The binder covered a patch of β-strand on an ACT domain-containing protein from Fictibacillus, together with the loops beside it. The patch offered hydrophobic side chains, with polar and basic groups nearby.

Target sequence: MFNYRLREQFLFAASDETIACMFSALADKGGNITAFEQTRAAGNRTFLNTVRLVSGKAEGENSDDLRTLKKILKKLGVYYKQKTVIQFIFTPGVAGQISAVYNLLWCRMTINAVYIGEDNILYMDVSNIEKAQRILSNPNSKPCHKNAE

The starting design, a 70-residue minibinder, met this surface mainly through its second helix, with a little help from the third.

Starting sequence: MSAPDRILAAFLAELGATKTPIEAKVARQKYYIAVDEHEQRNGHSPVVAQVFEEQERRYRQRMRELRAMQ

Backbone model:
Amino acid sequence: MFNYRLREQFLFAASDETIACMFSALADKGGNITAFEQTRAAGNRTFLNTVRLVSGKAEGENSDDLRTLKKILKKLGVYYKQKTVIQFIFTPGVAGQISAVYNLLWCRMTINAVYIGEDNILYMDVSNIEKAQRILSNPNSKPCHKNAE
Amino acid sequence: MSAPDRILAAFLAELGATKTPIEAKVARQKYYIAVDEHEQRNGHSPVVAQVFEEQERRYRQRMRELRAMQ
Repeated sequence: MFNYRLREQFLFAASDETIACMFSALADKGGNITAFEQTRAAGNRTFLNTVRLVSGKAEGENSDDLRTLKKILKKLGVYYKQKTVIQFIFTPGVAGQISAVYNLLWCRMTINAVYIGEDNILYMDVSNIEKAQRILSNPNSKPCHKNAE
Repeated sequence: MSAPDRILAAFLAELGATKTPIEAKVARQKYYIAVDEHEQRNGHSPVVAQVFEEQERRYRQRMRELRAMQ
């Protein structure tokens, strides 16, 4: 059984310049970001980045955090998807916790992204949040195993 | 018709209905994410690469049209 929270991820595509403008706007309004992942496909001629962002503090976001981010993204003309993701609260100094949670989920759903935020906290964007919660809350959940060759 | 081709078709329909540069930019971002999500689940392919390229080419064409109307 693992300690976890549900957090609100914002997923969007944006240019380098738009992302820079977003950070400046957040700084001006005192907006907190606790996790951020930016990727770009190799050979990508659009010059767009895929961004996953969790606003607020490591402990959680409030309605002001979400509202501020949404207003900034709308002002910048950014289409975003808001989605609930899993924030894992690990025991400090204990090895193997990432492996343990990964091996509960990878054979049972799609893990769309795994990223690290503030305080080395782990976030997972999964295809079935309700199923993930059932698995993580059940002490009898069995780890995934290798397929036979 | 492949799933990436269906995403492209949906993009072209929405793009063609846009009335402002901002609407076209939003459509571009929306459908870039849709193709990227498909690629993450199913892997890269020549069809996915072609869809990314066609989306961008048609976006640039639409932006020129919309700017000429403003």

All structures and effects described here were computed, not measured. Each candidate was built on the best design so far, the baseline, and compared with it.

## Candidate 1: A49E

With A49E, in helix 3, the predicted hold on the target was firmer than the starting design's. The alanine had no steady contact, whereas the glutamate rested against target G43, although binder R28 lost its hydrogen bond to the backbone of target T46. The replacement was kept.

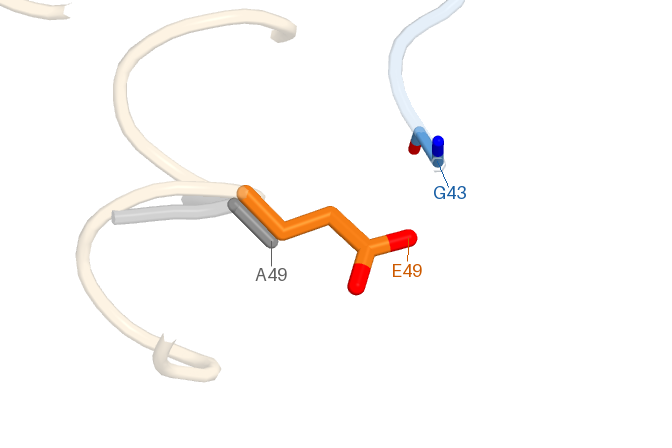
A49E beside target G43, with the old side chain gray, the new one orange and the target blue. Throughout, dashed lines are the polar contacts of just the one model drawn; the text goes by what most predictions agree on, which may be fewer bonds.

## Candidate 2: Q29G

For Q29G, in helix 2, binding was expected to be far stronger than the baseline's. The glutamine had lain against target A13 and hydrogen-bonded to the backbone of G77 and Y79; glycine only grazed A13 and Y79. Although some contacts elsewhere were lost, binder I22 and K25 now reached target G77, and K25 hydrogen-bonded to target T18. Removing the side chain probably let this end of the helix settle closer. Q29G was carried forward.

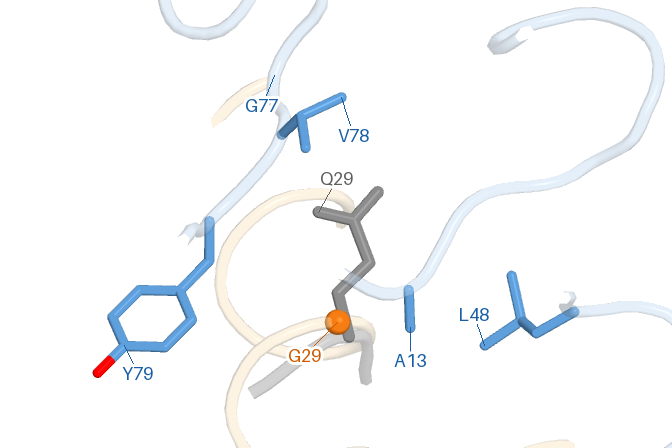
Q29G with target A13, G77 and Y79.

## Candidate 3: I22T/E56Q

In the model, I22T/E56Q left the binder worse at binding. Threonine gave up most of the isoleucine's contact with target G77, while position 56 traded a glancing contact with target F47 for packing against T46. Either replacement could have been responsible, and neither was kept.

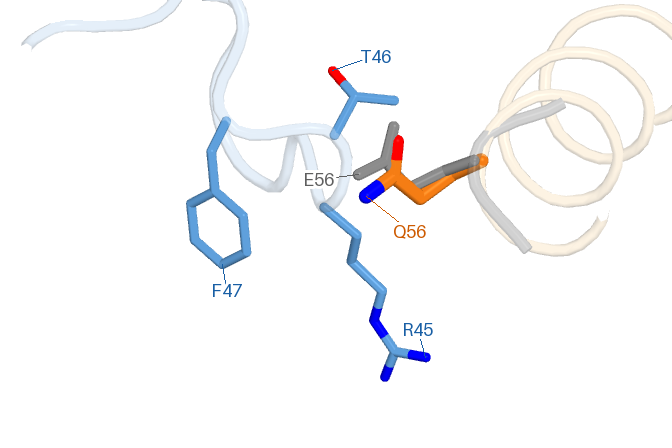
E56Q with target R45, T46 and F47.

## Candidate 4: E39Q

Predicted binding by the E39Q variant trailed the baseline's. The glutamate, on helix 2, had formed a salt bridge with target R45, and glutamine found no lasting partner. Since the two are similar in size, the lost charge was the likely cause.

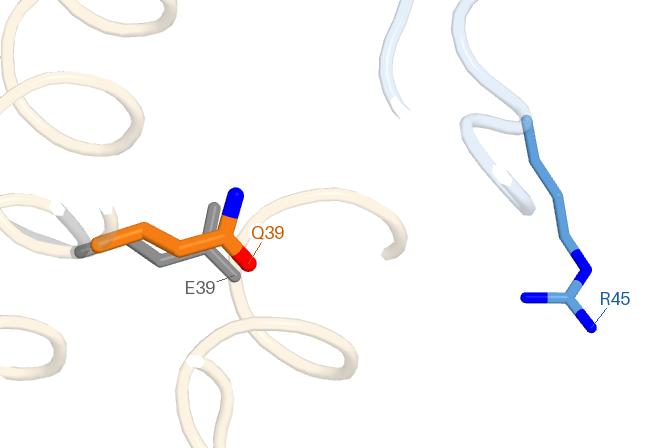
E39Q with target R45.

## Candidate 5: E49D

E49D left computed binding about unchanged. By now the glutamate only brushed target N44, and the shorter aspartate made no steady contact. The earlier gain over alanine may therefore have owed more to negative charge than to any particular packing. Glutamate stayed.

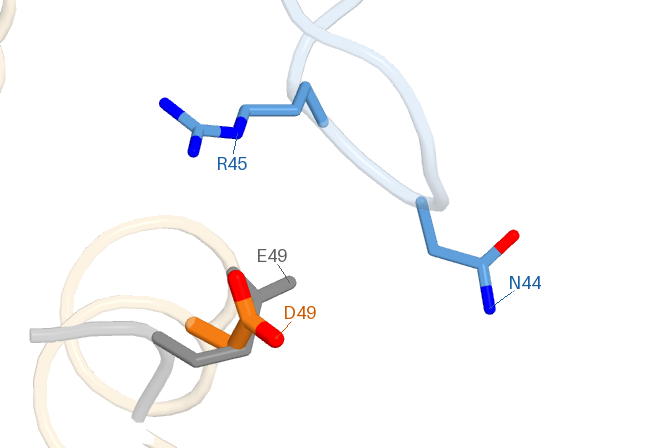
E49D with target N44 and R45.

## Candidate 6: E37Y

E37Y was predicted to destabilize the complex. The glutamate had both leaned on target K81, a strand residue, and formed a salt bridge with it. Tyrosine, which has no charge to offer a lysine, made no consistent contact in exchange.

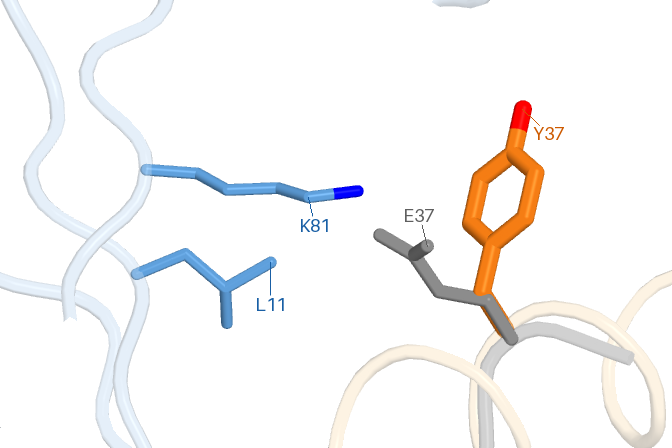
E37Y with target L11 and K81.

## Candidate 7: K25E

Judged against the baseline, K25E had a looser modelled hold. The lysine had donated hydrogen bonds to target T18 and the backbone of L76; glutamate retained only the packing against G77. A carboxylate cannot donate to a backbone carbonyl, which plausibly explained the loss.

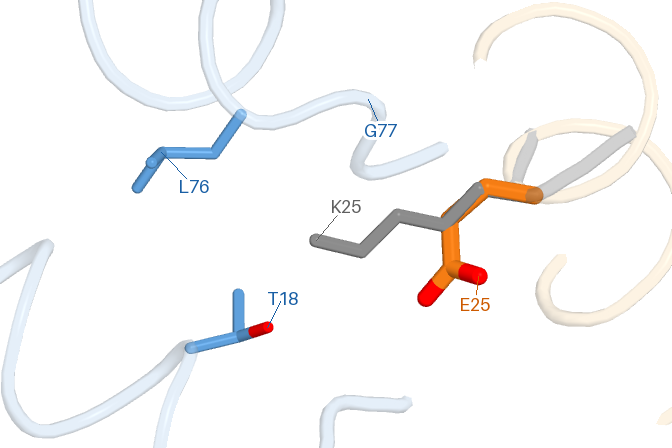
K25E with target T18, L76 and G77.

## Candidate 8: Y32E

For Y32E, expected binding was far weaker than the baseline's. The tyrosine, midway along helix 2, had nestled against target A13, R45 and L48. Glutamate still reached A13 and L48 and hydrogen-bonded to T46, and new polar contacts appeared elsewhere. These apparently could not make up for exchanging a broad ring for a charge on a partly hydrophobic surface.

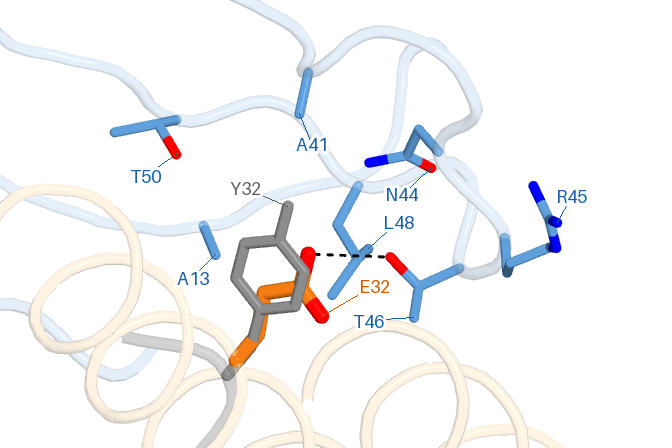
Y32E with target A13, R45, T46 and L48.

## Candidate 9: K25Q/R28Y

K25Q/R28Y appeared to make a poorer binder in the model. Glutamine hydrogen-bonded to the backbone of target L76 and G77 but lacked the lysine's bond to T18, while tyrosine lay against target L48 as the arginine had. Both replacements removed a positive charge, and their effects could not be separated.

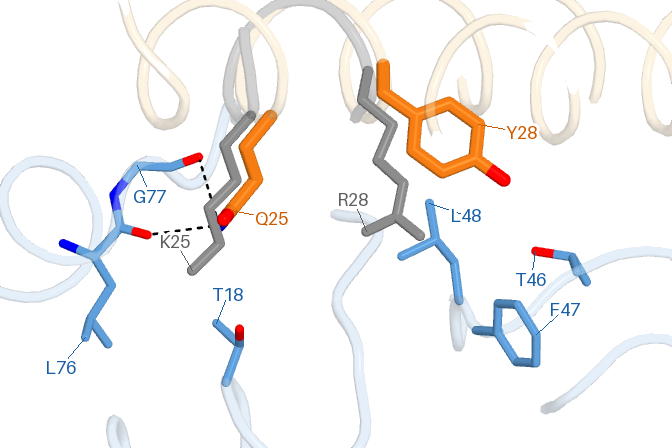
K25Q/R28Y with target T18, L48, L76 and G77.

## Candidate 10: R28N/R60M

Computed binding by R28N/R60M fell far behind the baseline's. The short asparagine scarcely reached target L48, and methionine, on helix 3, lost the arginine's contact with target F47. Binder Y32 also slipped off target A13. The long arginines may have helped seat the binder on the target's F47–L48 loop, though neither was tested alone.

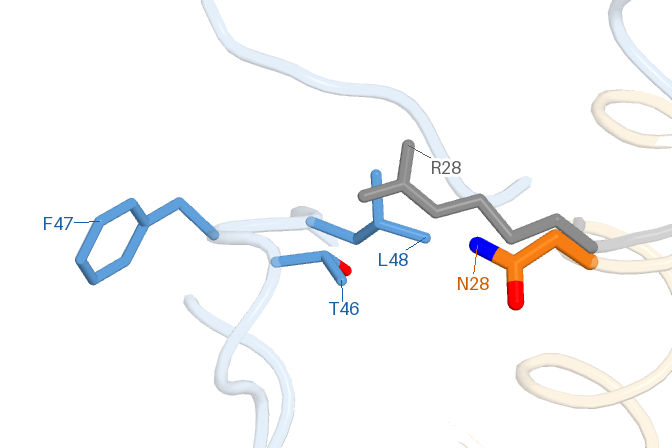
R28N with target T46, F47 and L48.

## Candidate 11: K30V

K30V greatly weakened predicted binding. Both lysine and valine lay against target Y79, and the only contact lost was the packing of binder E37 against target K81, which E49D had lost without penalty. The contacts did not explain so large an effect.

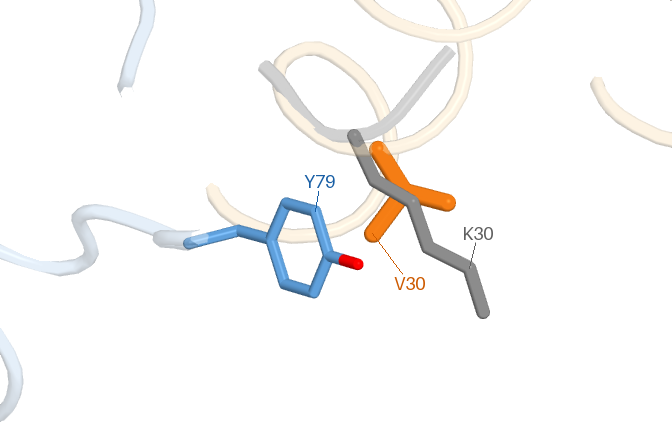
K30V with target Y79.

## Candidate 12: Y32R

Y32R destabilized the modelled complex. Arginine retained the tyrosine's contacts with target A13, R45 and L48 and added a hydrogen bond to the R45 backbone. Its long chain and flat tip may have imitated the ring better than glutamate did, but the site seemed to prefer the neutral aromatic to either charge.

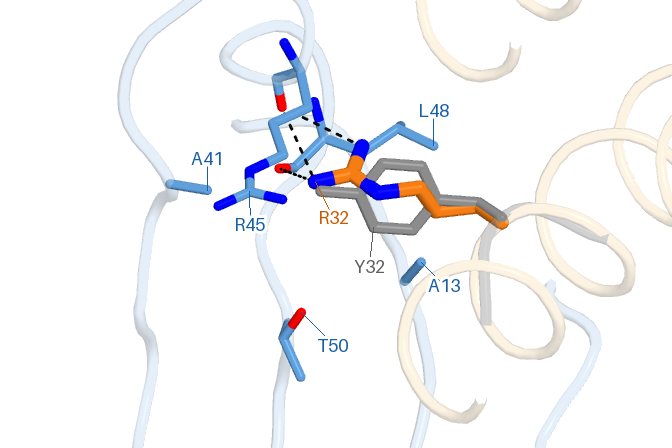
Y32R with target A13, R45 and L48.

## Candidate 13: R28E/F52Y

With R28E/F52Y, the predicted grip was looser than the baseline's. Glutamate still met target L48, while tyrosine lost the phenylalanine's packing against target R45 and only skimmed T46. The charge reversal, the added hydroxyl or both could have been at fault.

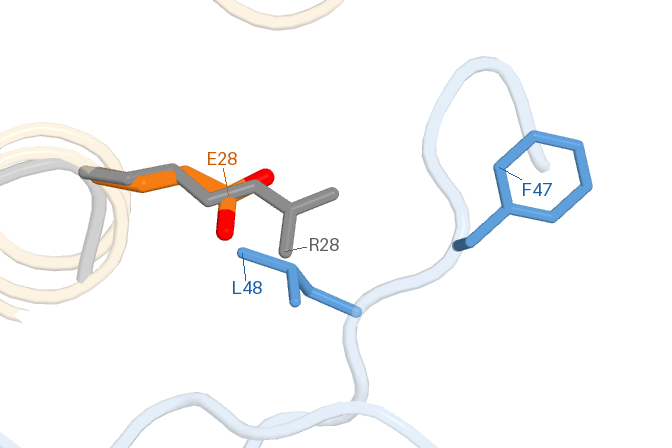
R28E with target F47 and L48.

## Candidate 14: I33L/E53T

I33L/E53T was expected to bind more strongly than the baseline. Leucine kept the isoleucine's contacts with target L11, F12, A13 and Y79 and extended to K81. Threonine, on helix 3, preserved the hydrogen bond to target N44 without the glutamate's packing. Binder K25 also gained contact with target L76, and binder Y32 a hydrogen bond to the backbone of target L48. Leucine's branching may have suited the strands better, but the credit belonged to the pair, and both entered the baseline.

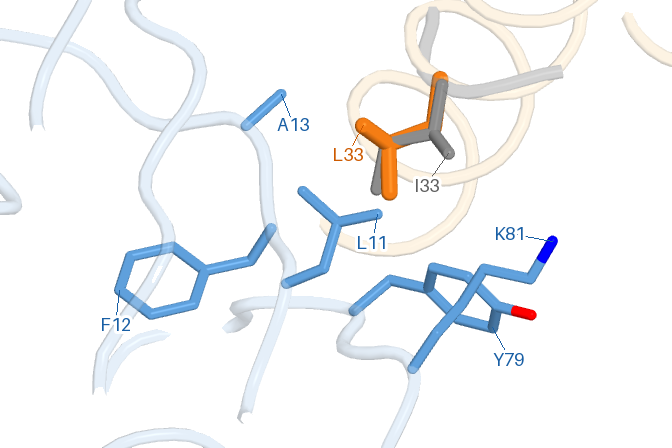
I33L with target L11, F12, A13, Y79 and K81.

## Candidate 15: T53N

In the model, T53N left the binder no better or worse. Asparagine lost the hydrogen bond to target N44 and made only marginal contact with R45, suggesting that this bond contributed little. Threonine was retained.

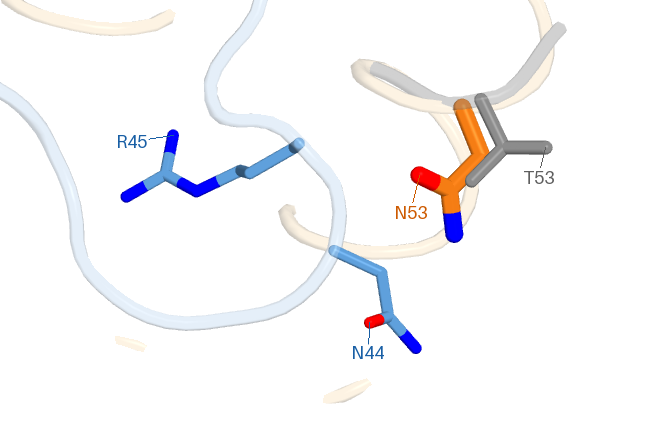
T53N with target N44 and R45.

## Candidate 16: K25L/D36Y

Predicted binding by K25L/D36Y lagged far behind the baseline's. Leucine could not form the lysine's hydrogen bonds to target T18 and L76. Tyrosine exchanged the aspartate's salt bridge with target R45 for packing against target L11 and T50 and a hydrogen bond to target R52. The new contacts apparently did not repay the loss of polar anchors at two points along helix 2.

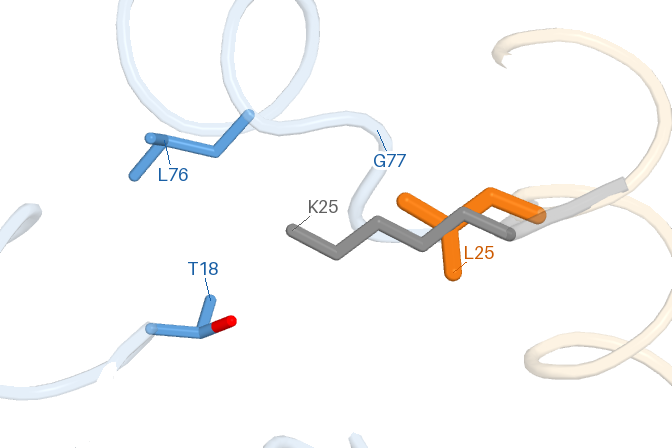
K25L with target T18, L76 and G77.

## Candidate 17: I22R

I22R left modelled binding essentially unchanged. The isoleucine's packing against target G77 gave way to a hydrogen bond from arginine to the backbone of target K74, seemingly an even trade. Isoleucine stayed.

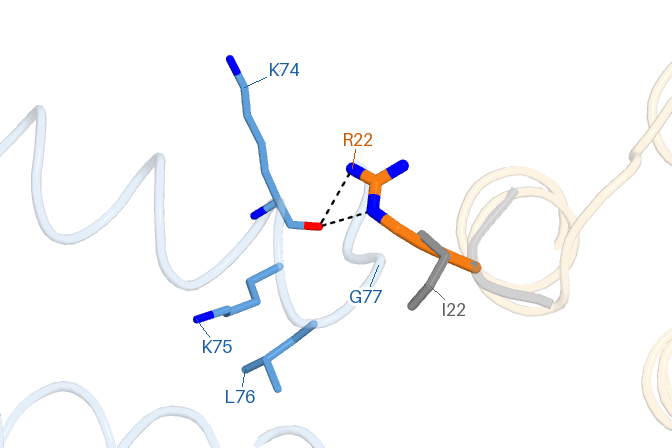
I22R with target K74 and G77.

## Candidate 18: K25E/L33K

K25E/L33K was predicted to destabilize the complex severely. The binder could not be placed reliably, so no new contacts could be read. K25E alone had already been unfavorable, and L33K presumably compounded this by putting a charge against the hydrophobic strand patch.

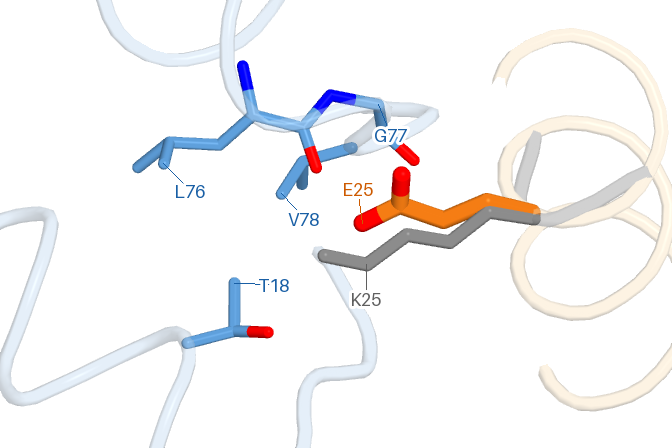
K25E, with the variant superimposed on the earlier design's pose, beside target T18, L76 and G77.

## What the target wanted

The best design was candidate 14, carrying Q29G/I33L/A49E/E53T. It had a confidently modelled interface and was predicted to bind far better than the start.

Final sequence: MSAPDRILAAFLAELGATKTPIEAKVARGKYYLAVDEHEQRNGHSPVVEQVFTEQERRYRQRMRELRAMQ

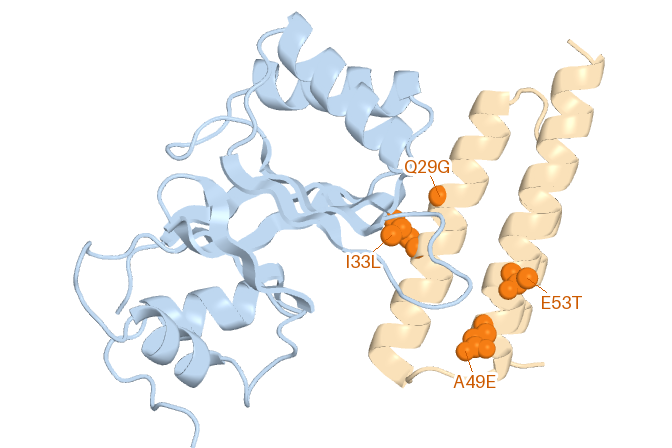
The final complex, with the target pale blue, the binder pale orange and the side chains that differ from the start as orange spheres.

The predictions favored a closely seated helix 2, with glycine at binder position 29, tyrosine at 32 against target A13 and L48, and a hydrophobic residue such as leucine at 33 over the strands. Around that core they favored lysine at 25 to donate hydrogen bonds, lysine at 30 against target Y79, and acidic residues facing the target's basic ones: E37 toward target K81, and E39 and probably D36 toward target R45.

On helix 3, either acid served at position 49. Binder R28, F52 and R60 seemed worth keeping, though they were only changed alongside other residues, while positions 22 and 53 each tolerated an alternative. Above all, the predictions argued against restoring glutamine's bulk at 29, putting charge in the hydrophobic center, or stripping the surrounding salt bridges and the hydrogen bonds of K25.